User: A phenylalanine sits on a strand of the target whose backbone is open to pairing with a binder. The target is a DUF6950 domain-containing protein from Phyllobacteriaceae, and the binder is an 89-residue minibinder.

Target sequence: MIVEEFIAAEAAKPFAWARDDCTMMCDRWVRLCRGVSPVTAGLILYHDRETAFALLPRLPQLMNRGMRRAGVETTSEPLAGDVGLVVFGDRIGPALHAGAHWITRHEDGFMAAPLKNFWKAWAI

Starting binder sequence: MSDDDKPVSIEEMDAIERALDERAGDDPTARAYIRSVFDRIRKNGMTRSKFRRAVKFVRLLGMYAPPDHVFVITREQFDGQGDIIEKLR

Computed backbone of the complex, before any changes:
Amino acid sequence: MIVEEFIAAEAAKPFAWARDDCTMMCDRWVRLCRGVSPVTAGLILYHDRETAFALLPRLPQLMNRGMRRAGVETTSEPLAGDVGLVVFGDRIGPALHAGAHWITRHEDGFMAAPLKNFWKAWAI
Amino acid sequence: MSDDDKPVSIEEMDAIERALDERAGDDPTARAYIRSVFDRIRKNGMTRSKFRRAVKFVRLLGMYAPPDHVFVITREQFDGQGDIIEKLR
Repeated sequence: MIVEEFIAAEAAKPFAWARDDCTMMCDRWVRLCRGVSPVTAGLILYHDRETAFALLPRLPQLMNRGMRRAGVETTSEPLAGDVGLVVFGDRIGPALHAGAHWITRHEDGFMAAPLKNFWKAWAI
Repeated sequence: MSDDDKPVSIEEMDAIERALDERAGDDPTARAYIRSVFDRIRKNGMTRSKFRRAVKFVRLLGMYAPPDHVFVITREQFDGQGDIIEKLR
């Protein structure tokens, strides 16, 4: 499965905190590709919007921990299918490299950011 | 077996890539993106239903997405493309 196919299938699902959000979409992709869960390995725990927002300031650290524990290596030259921590306006969040943009979930669908916007990336 | 479950042929992949290329015109970034995606589609293969979904995504990102700022793609924009394979023929 290529990452564009995966994202298109995710687009059929409405946004839902702790199920179909930016973090959980990226976790599903890593599980599909690598058989490991950065969310589980990093103990990234939340269940609704309120607890998700409470977690956001720590999310980069928790993602880094989860990826490290899951044995997923960083990359300075991300490619299609890679996962990144990416700047979307005034916040940073997990996203998928979709070849031309970083893609993450948004309440109304998806949010896209320029490729240069990544702070850190992992080779999937 | 329905047509949606059948693998997409190399011939159809080539035709759709060419149609997307023509619509991209002289935009080298969009054309490089289209080529990169279709190279991966050929390597992996897919069913017609999955191919249709992937092509919708390629059109939205490769042809309508601004390269320099953050933007939102709504579910309505994605669904509003209809049967993209028929429209590209």

How do the two meet?

Advisor: That phenylalanine is the target's Phe110. The binder's strand hydrogen-bonds to its backbone and to that of Ala112, while the binder's second and third helices lie against the target's N-terminal helix. All structures and outcomes here are computed predictions, untested by experiment.

User: If the binder carried Phe78Val, would its predicted binding get stronger?

Advisor: Yes, it is predicted to get stronger. Phe78, in the binder's fourth helix, rests on the target's Ala8 and Ala11, whereas valine makes no lasting contact. Elsewhere, the binder's Asn44 reaches target Met1 and its Met46 reaches Glu5, though its Phe57 leaves Glu4. Removing the bulky ring may let the helices settle differently. This becomes the working design.

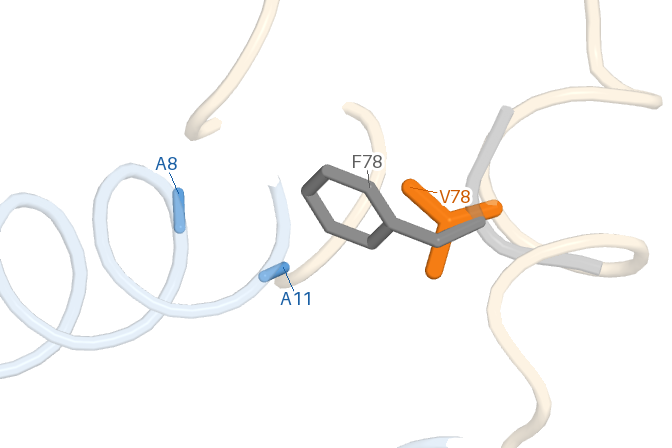
Phe78Val beside target Ala8 and Ala11, with the old side chain gray, the new one orange and target residues blue. Throughout, dashed lines are the polar contacts of just the one model drawn; the description keeps to bonds found in a majority of the models.

User: Is Val70Gly likely to make the binder stickier?

Advisor: No, likely less sticky. Val70, in the loop before the binder's strand, nestles against the target's Phe88, Met111 and Ala113. Glycine only grazes that surface, and a new salt bridge from binder Asp68 to target Lys116 does not compensate. The patch seems to need a side chain covering it.

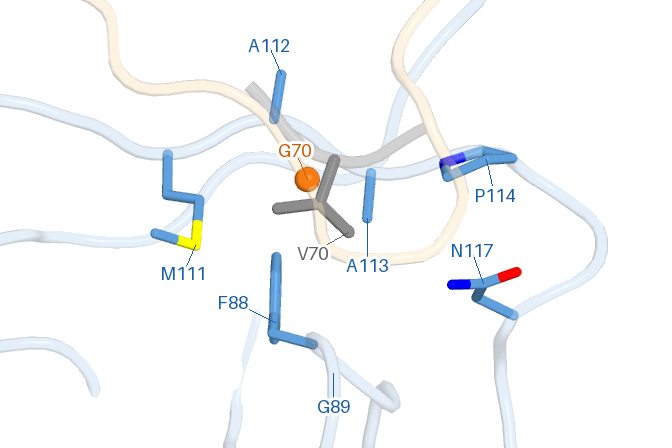
Val70Gly with target Phe88, Met111, Ala113 and their neighbors.

User: After Phe71Ile, does the modelled binder bind more or less avidly?

Advisor: Less avidly, it seems. Phe71, on the binder's strand, lies against the target's His101 and Ala112. Isoleucine keeps the contact and backbone hydrogen bond with Ala112 but loses His101, and binder Val70 slips off target Met111. A flat ring probably reaches the histidine better than a short, branched chain.

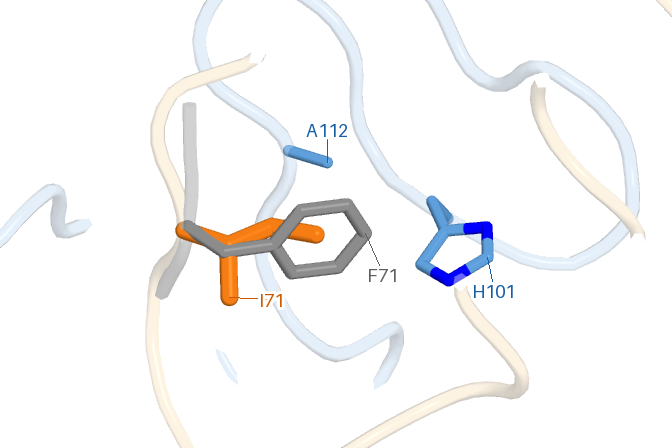
Phe71Ile with target His101 and Ala112.

User: How is predicted binding affected by Pro67Glu?

Advisor: Very negatively. Pro67, in a binder loop, sits against the target's His101 and Pro114, which glutamate hardly reaches. Proline offers a compact nonpolar ring and restrains the backbone, and a flexible, charged residue plausibly gives up both advantages.

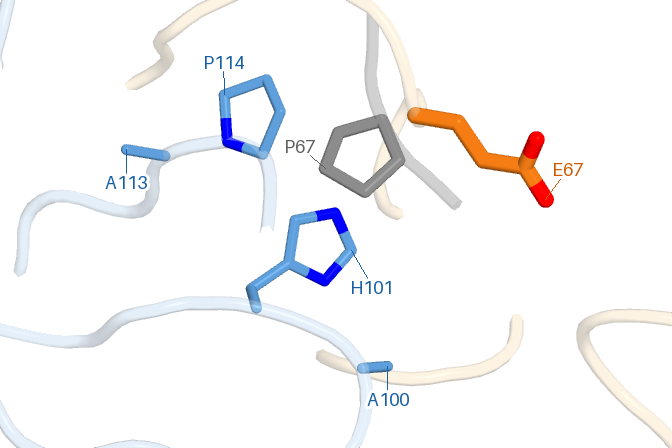
Pro67Glu with target Ala100, His101, Ala113 and Pro114.

User: If Ile73Gln were adopted, would it be worth keeping?

Advisor: No, predicted binding declines sharply. Ile73, on the binder's strand, forms a backbone hydrogen bond with target Phe110. The variant cannot be placed reliably on the target, so its contacts are unknown. Glutamine has the same backbone groups, which suggests that isoleucine's nonpolar, strand-favoring side chain supports the pairing.

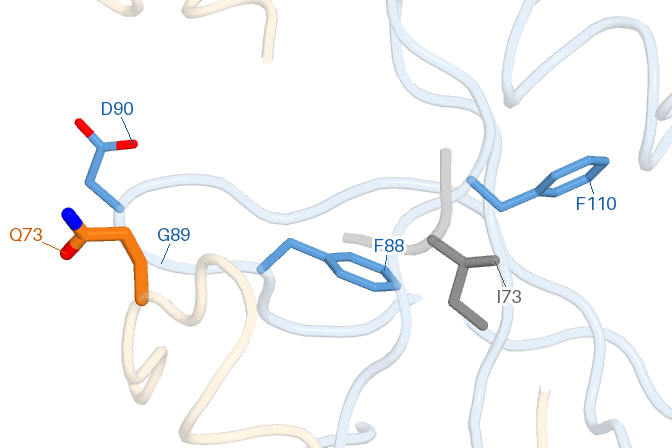
Ile73Gln laid onto the earlier design's pose, with target Phe88, Gly89, Asp90 and Phe110.

User: Is the Arg40Tyr variant expected to bind more tightly or more loosely than the working design?

Advisor: Far more loosely, by prediction. Arg40, in the binder's second helix, forms a salt bridge with the target's Glu4. With tyrosine, no dependable binding arrangement emerges. Losing the positive partner for that glutamate is a likely cause, though the ring may also fit poorly.

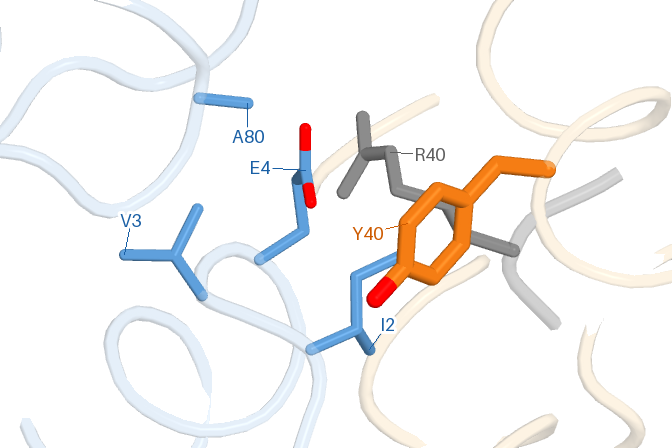
Arg40Tyr with target Ile2, Val3, Glu4 and Ala80.

User: If the binder carried Arg40Tyr/Pro67Leu, would its modelled binding get stronger?

Advisor: No, it is predicted to weaken greatly. The substitutions remove both the arginine that pairs with target Glu4 and the proline that meets His101 and Pro114, and the binder's placement is again uncertain. Arg40Tyr does comparable harm alone, so leucine's own effect cannot be read here.

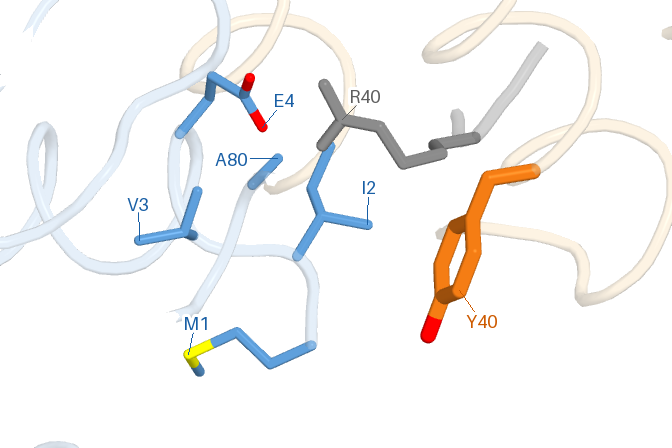
Arg40Tyr in the Arg40Tyr/Pro67Leu variant, with target Met1 through Glu4 and Ala80.

User: Is Lys50Ser/Tyr64Gly likely to make the binder stickier?

Advisor: No, likely less sticky. Both positions are in the binder's third helix. Serine still touches the target's Glu5, but a hydrogen bond replaces lysine's salt bridge. Glycine loses the backbone hydrogen bond that Tyr64 makes to target His101, and may loosen the helix. The binder's second helix also sheds contacts with Met1, Glu4 and Ala100. Either substitution could be responsible.

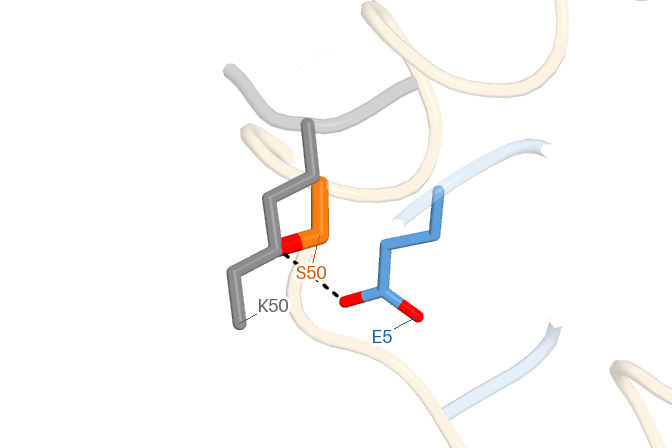
Lys50Ser in the Lys50Ser/Tyr64Gly variant, with target Glu5.

User: After Leu61Met, does the modelled binder bind more or less avidly?

Advisor: Apparently neither; predicted binding looks about the same. At this position in the binder's third helix, both residues lean on the target's His101 and Ile103 and keep a backbone hydrogen bond to His101. Two nonpolar chains of similar size seem to serve equally well. The working design retains leucine.

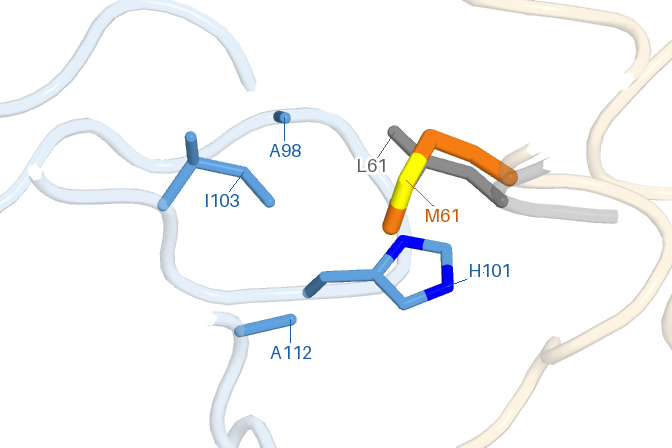
Leu61Met with target Ala98, His101, Ile103 and Ala112.

User: How is predicted binding affected by Ile41Val?

Advisor: Negatively, by a wide margin. In the binder's second helix, isoleucine and valine alike only brush the target's Ile2, so the direct contact does not explain the drop. Nearby, binder Val37 loses target Glu4 and Asn44 loses Met1, although Tyr33 gains Glu4. The missing methyl group may alter how the helix sits.

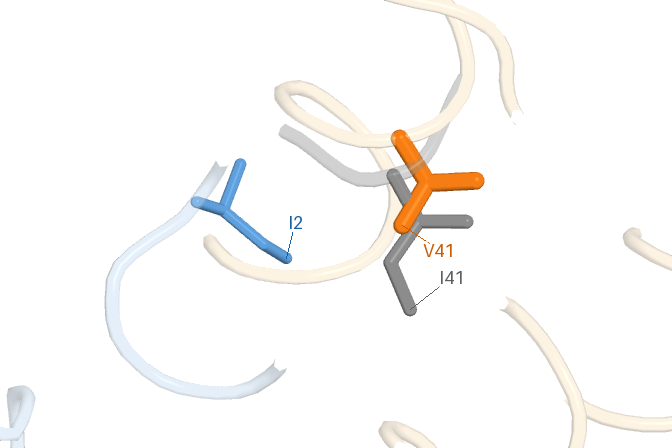
Ile41Val with target Ile2.

User: If Arg53Ile were adopted, would it be worth keeping?

Advisor: Yes, predicted binding improves greatly. Both residues contact the target's Ala8 from the binder's third helix, but a compact hydrophobic chain probably suits alanine's methyl group better than a long, charged one. Binder Lys50 now also reaches Ala8, Ile73 presses against Phe110, and Asn44 trades Met1 for a hydrogen bond to Glu5. Ile53 joins Val78 in the working design.

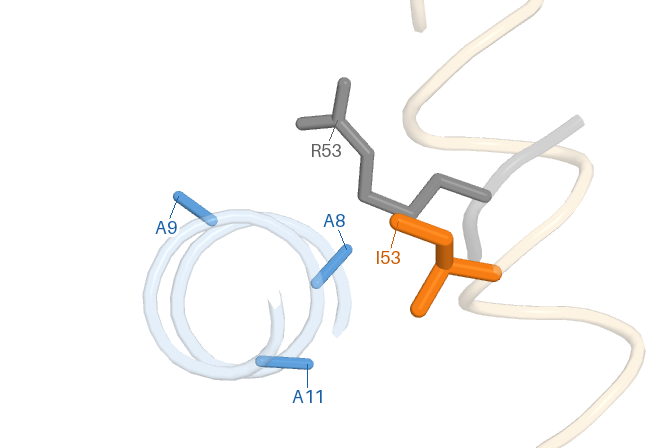
Arg53Ile with target Ala8, Ala9 and Ala11.

User: Is the Phe71Leu variant expected to bind more tightly or more loosely than the working design?

Advisor: More loosely, in the prediction. Like isoleucine at this strand position, leucine holds on to the target's Ala112 but misses His101, and binder Val70 again loses Met111. Since both aliphatic replacements fall short in the same way, the aromatic ring's reach and shape appear to matter.

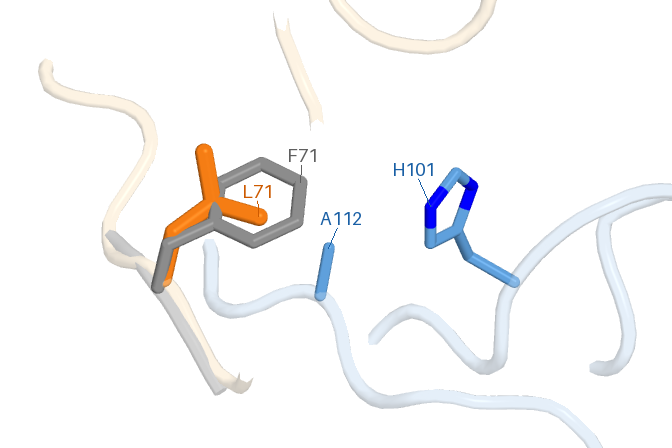
Phe71Leu with target His101 and Ala112.

User: If the binder carried Thr47Pro/Val70Glu, would its predicted binding get stronger?

Advisor: Yes, it is expected to strengthen. In the loop before the binder's third helix, proline rests on the target's Glu5, where threonine has no stable contact. Glu70 gives up Met111 but, unlike glycine, still covers Phe88 and Ala113, and it adds a hydrogen bond to the backbone of target Gly89. Binder Lys50 gains Ala9, while its salt bridge and Asn44's hydrogen bond to Glu5 disappear. The two substitutions' contributions cannot be separated, and both enter the working design.

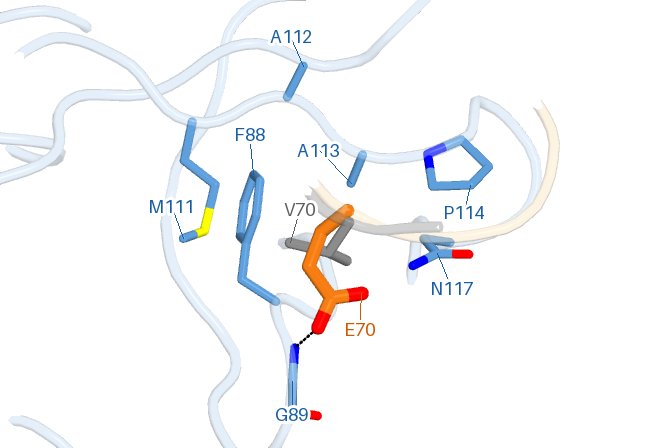
Val70Glu in the Thr47Pro/Val70Glu variant, with target Phe88, Gly89, Ala113 and their neighbors.

User: Is Phe57Leu likely to make the binder stickier?

Advisor: No, likely far less sticky. From the binder's third helix, Phe57 spans the target's Ile7, Ala11, Ile103 and Phe110, a hydrophobic patch where helix and strands meet. Leucine merely skims Ile7 and Ala8, and seems too small to bridge it.

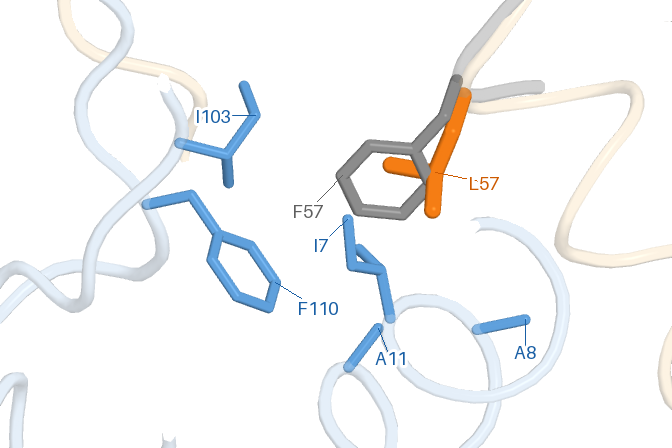
Phe57Leu with target Ile7, Ala8, Ala11, Ile103 and Phe110.

User: After Tyr64Gln, does the modelled binder bind more or less avidly?

Advisor: Apparently neither; predicted binding barely moves. In the present working design, Tyr64 of the third helix has no persistent target contact, and neither does glutamine. Binder Leu61 picks up a backbone hydrogen bond to target His101 without evident benefit. The ring looks dispensable here, though the working design keeps it.

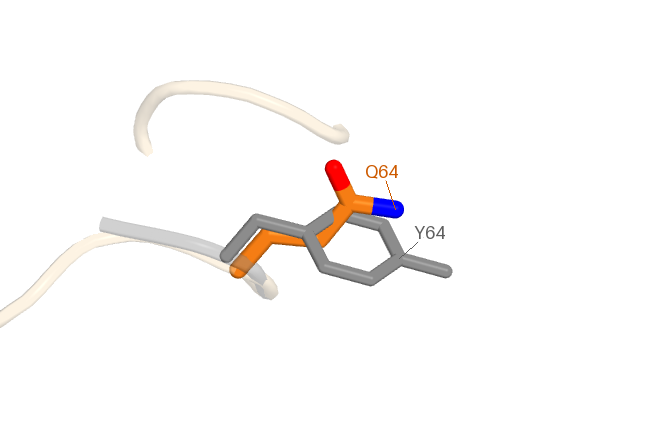
Tyr64Gln, with no target residue close enough to be drawn.

User: How is predicted binding affected by Phe57Leu/Gln81Ala?

Advisor: Strongly negatively. Leu57 touches the target's Ile7 but loses Ala11, Ile103 and Phe110. Position 81, in the binder's fourth helix, stays clear of the target with either residue. Binder Lys50 regains its Glu5 salt bridge but leaves Ala8 and Ala9, and Glu70 leaves Phe88. Phe57Leu alone is similarly damaging, so it probably accounts for the loss.

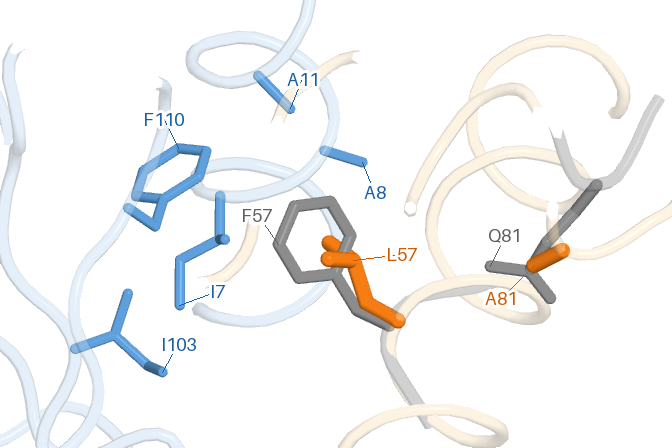
Phe57Leu/Gln81Ala with target Ile7, Ala8, Ala11, Ile103 and Phe110.

User: Which design comes out best overall?

Advisor: The one carrying Thr47Pro/Arg53Ile/Val70Glu/Phe78Val. It is predicted to bind far better than the starting binder, with a confidently modelled interface.

Its sequence is: MSDDDKPVSIEEMDAIERALDERAGDDPTARAYIRSVFDRIRKNGMPRSKFRIAVKFVRLLGMYAPPDHEFVITREQVDGQGDIIEKLR

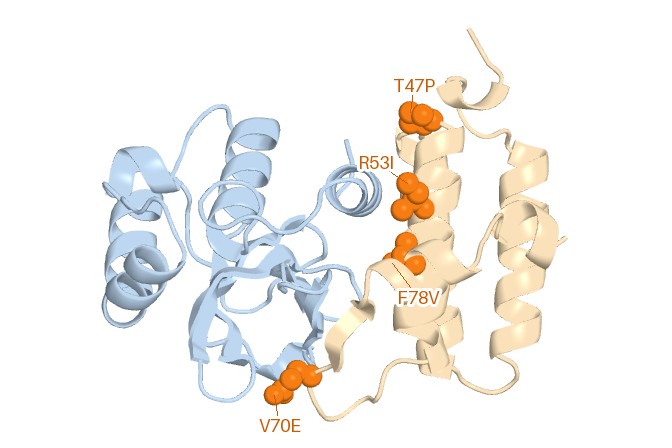
The final complex, with the target pale blue, the binder pale orange and side chains that differ from the start as orange spheres.

User: What does this target want from a binder?

Advisor: The predictions favor nonpolar coverage of its N-terminal helix and neighboring strands. That means an aromatic ring at binder position 57 across target Ile7, Ala11, Ile103 and Phe110, a compact hydrophobe at 53 on Ala8, and leucine or methionine at 61 by His101. On the pairing strand, they favor phenylalanine at 71 against His101 and Ala112, and isoleucine at 73 beside Phe110.

Around that core, they favor Arg40 opposite target Glu4, Pro67 against His101 and Pro114, and keeping Ile41. Position 70 seems to need a side chain that covers Phe88 and Ala113, with glutamate there and proline at 47 supported only as a pair. Valine is preferred to phenylalanine at 78, and position 64 tolerates glutamine.

The changes to avoid, by these predictions, are shrinking the side chains at 41, 57, 70 or 71, placing glutamate at 67 or glutamine at 73, and swapping the arginine that faces Glu4 for tyrosine.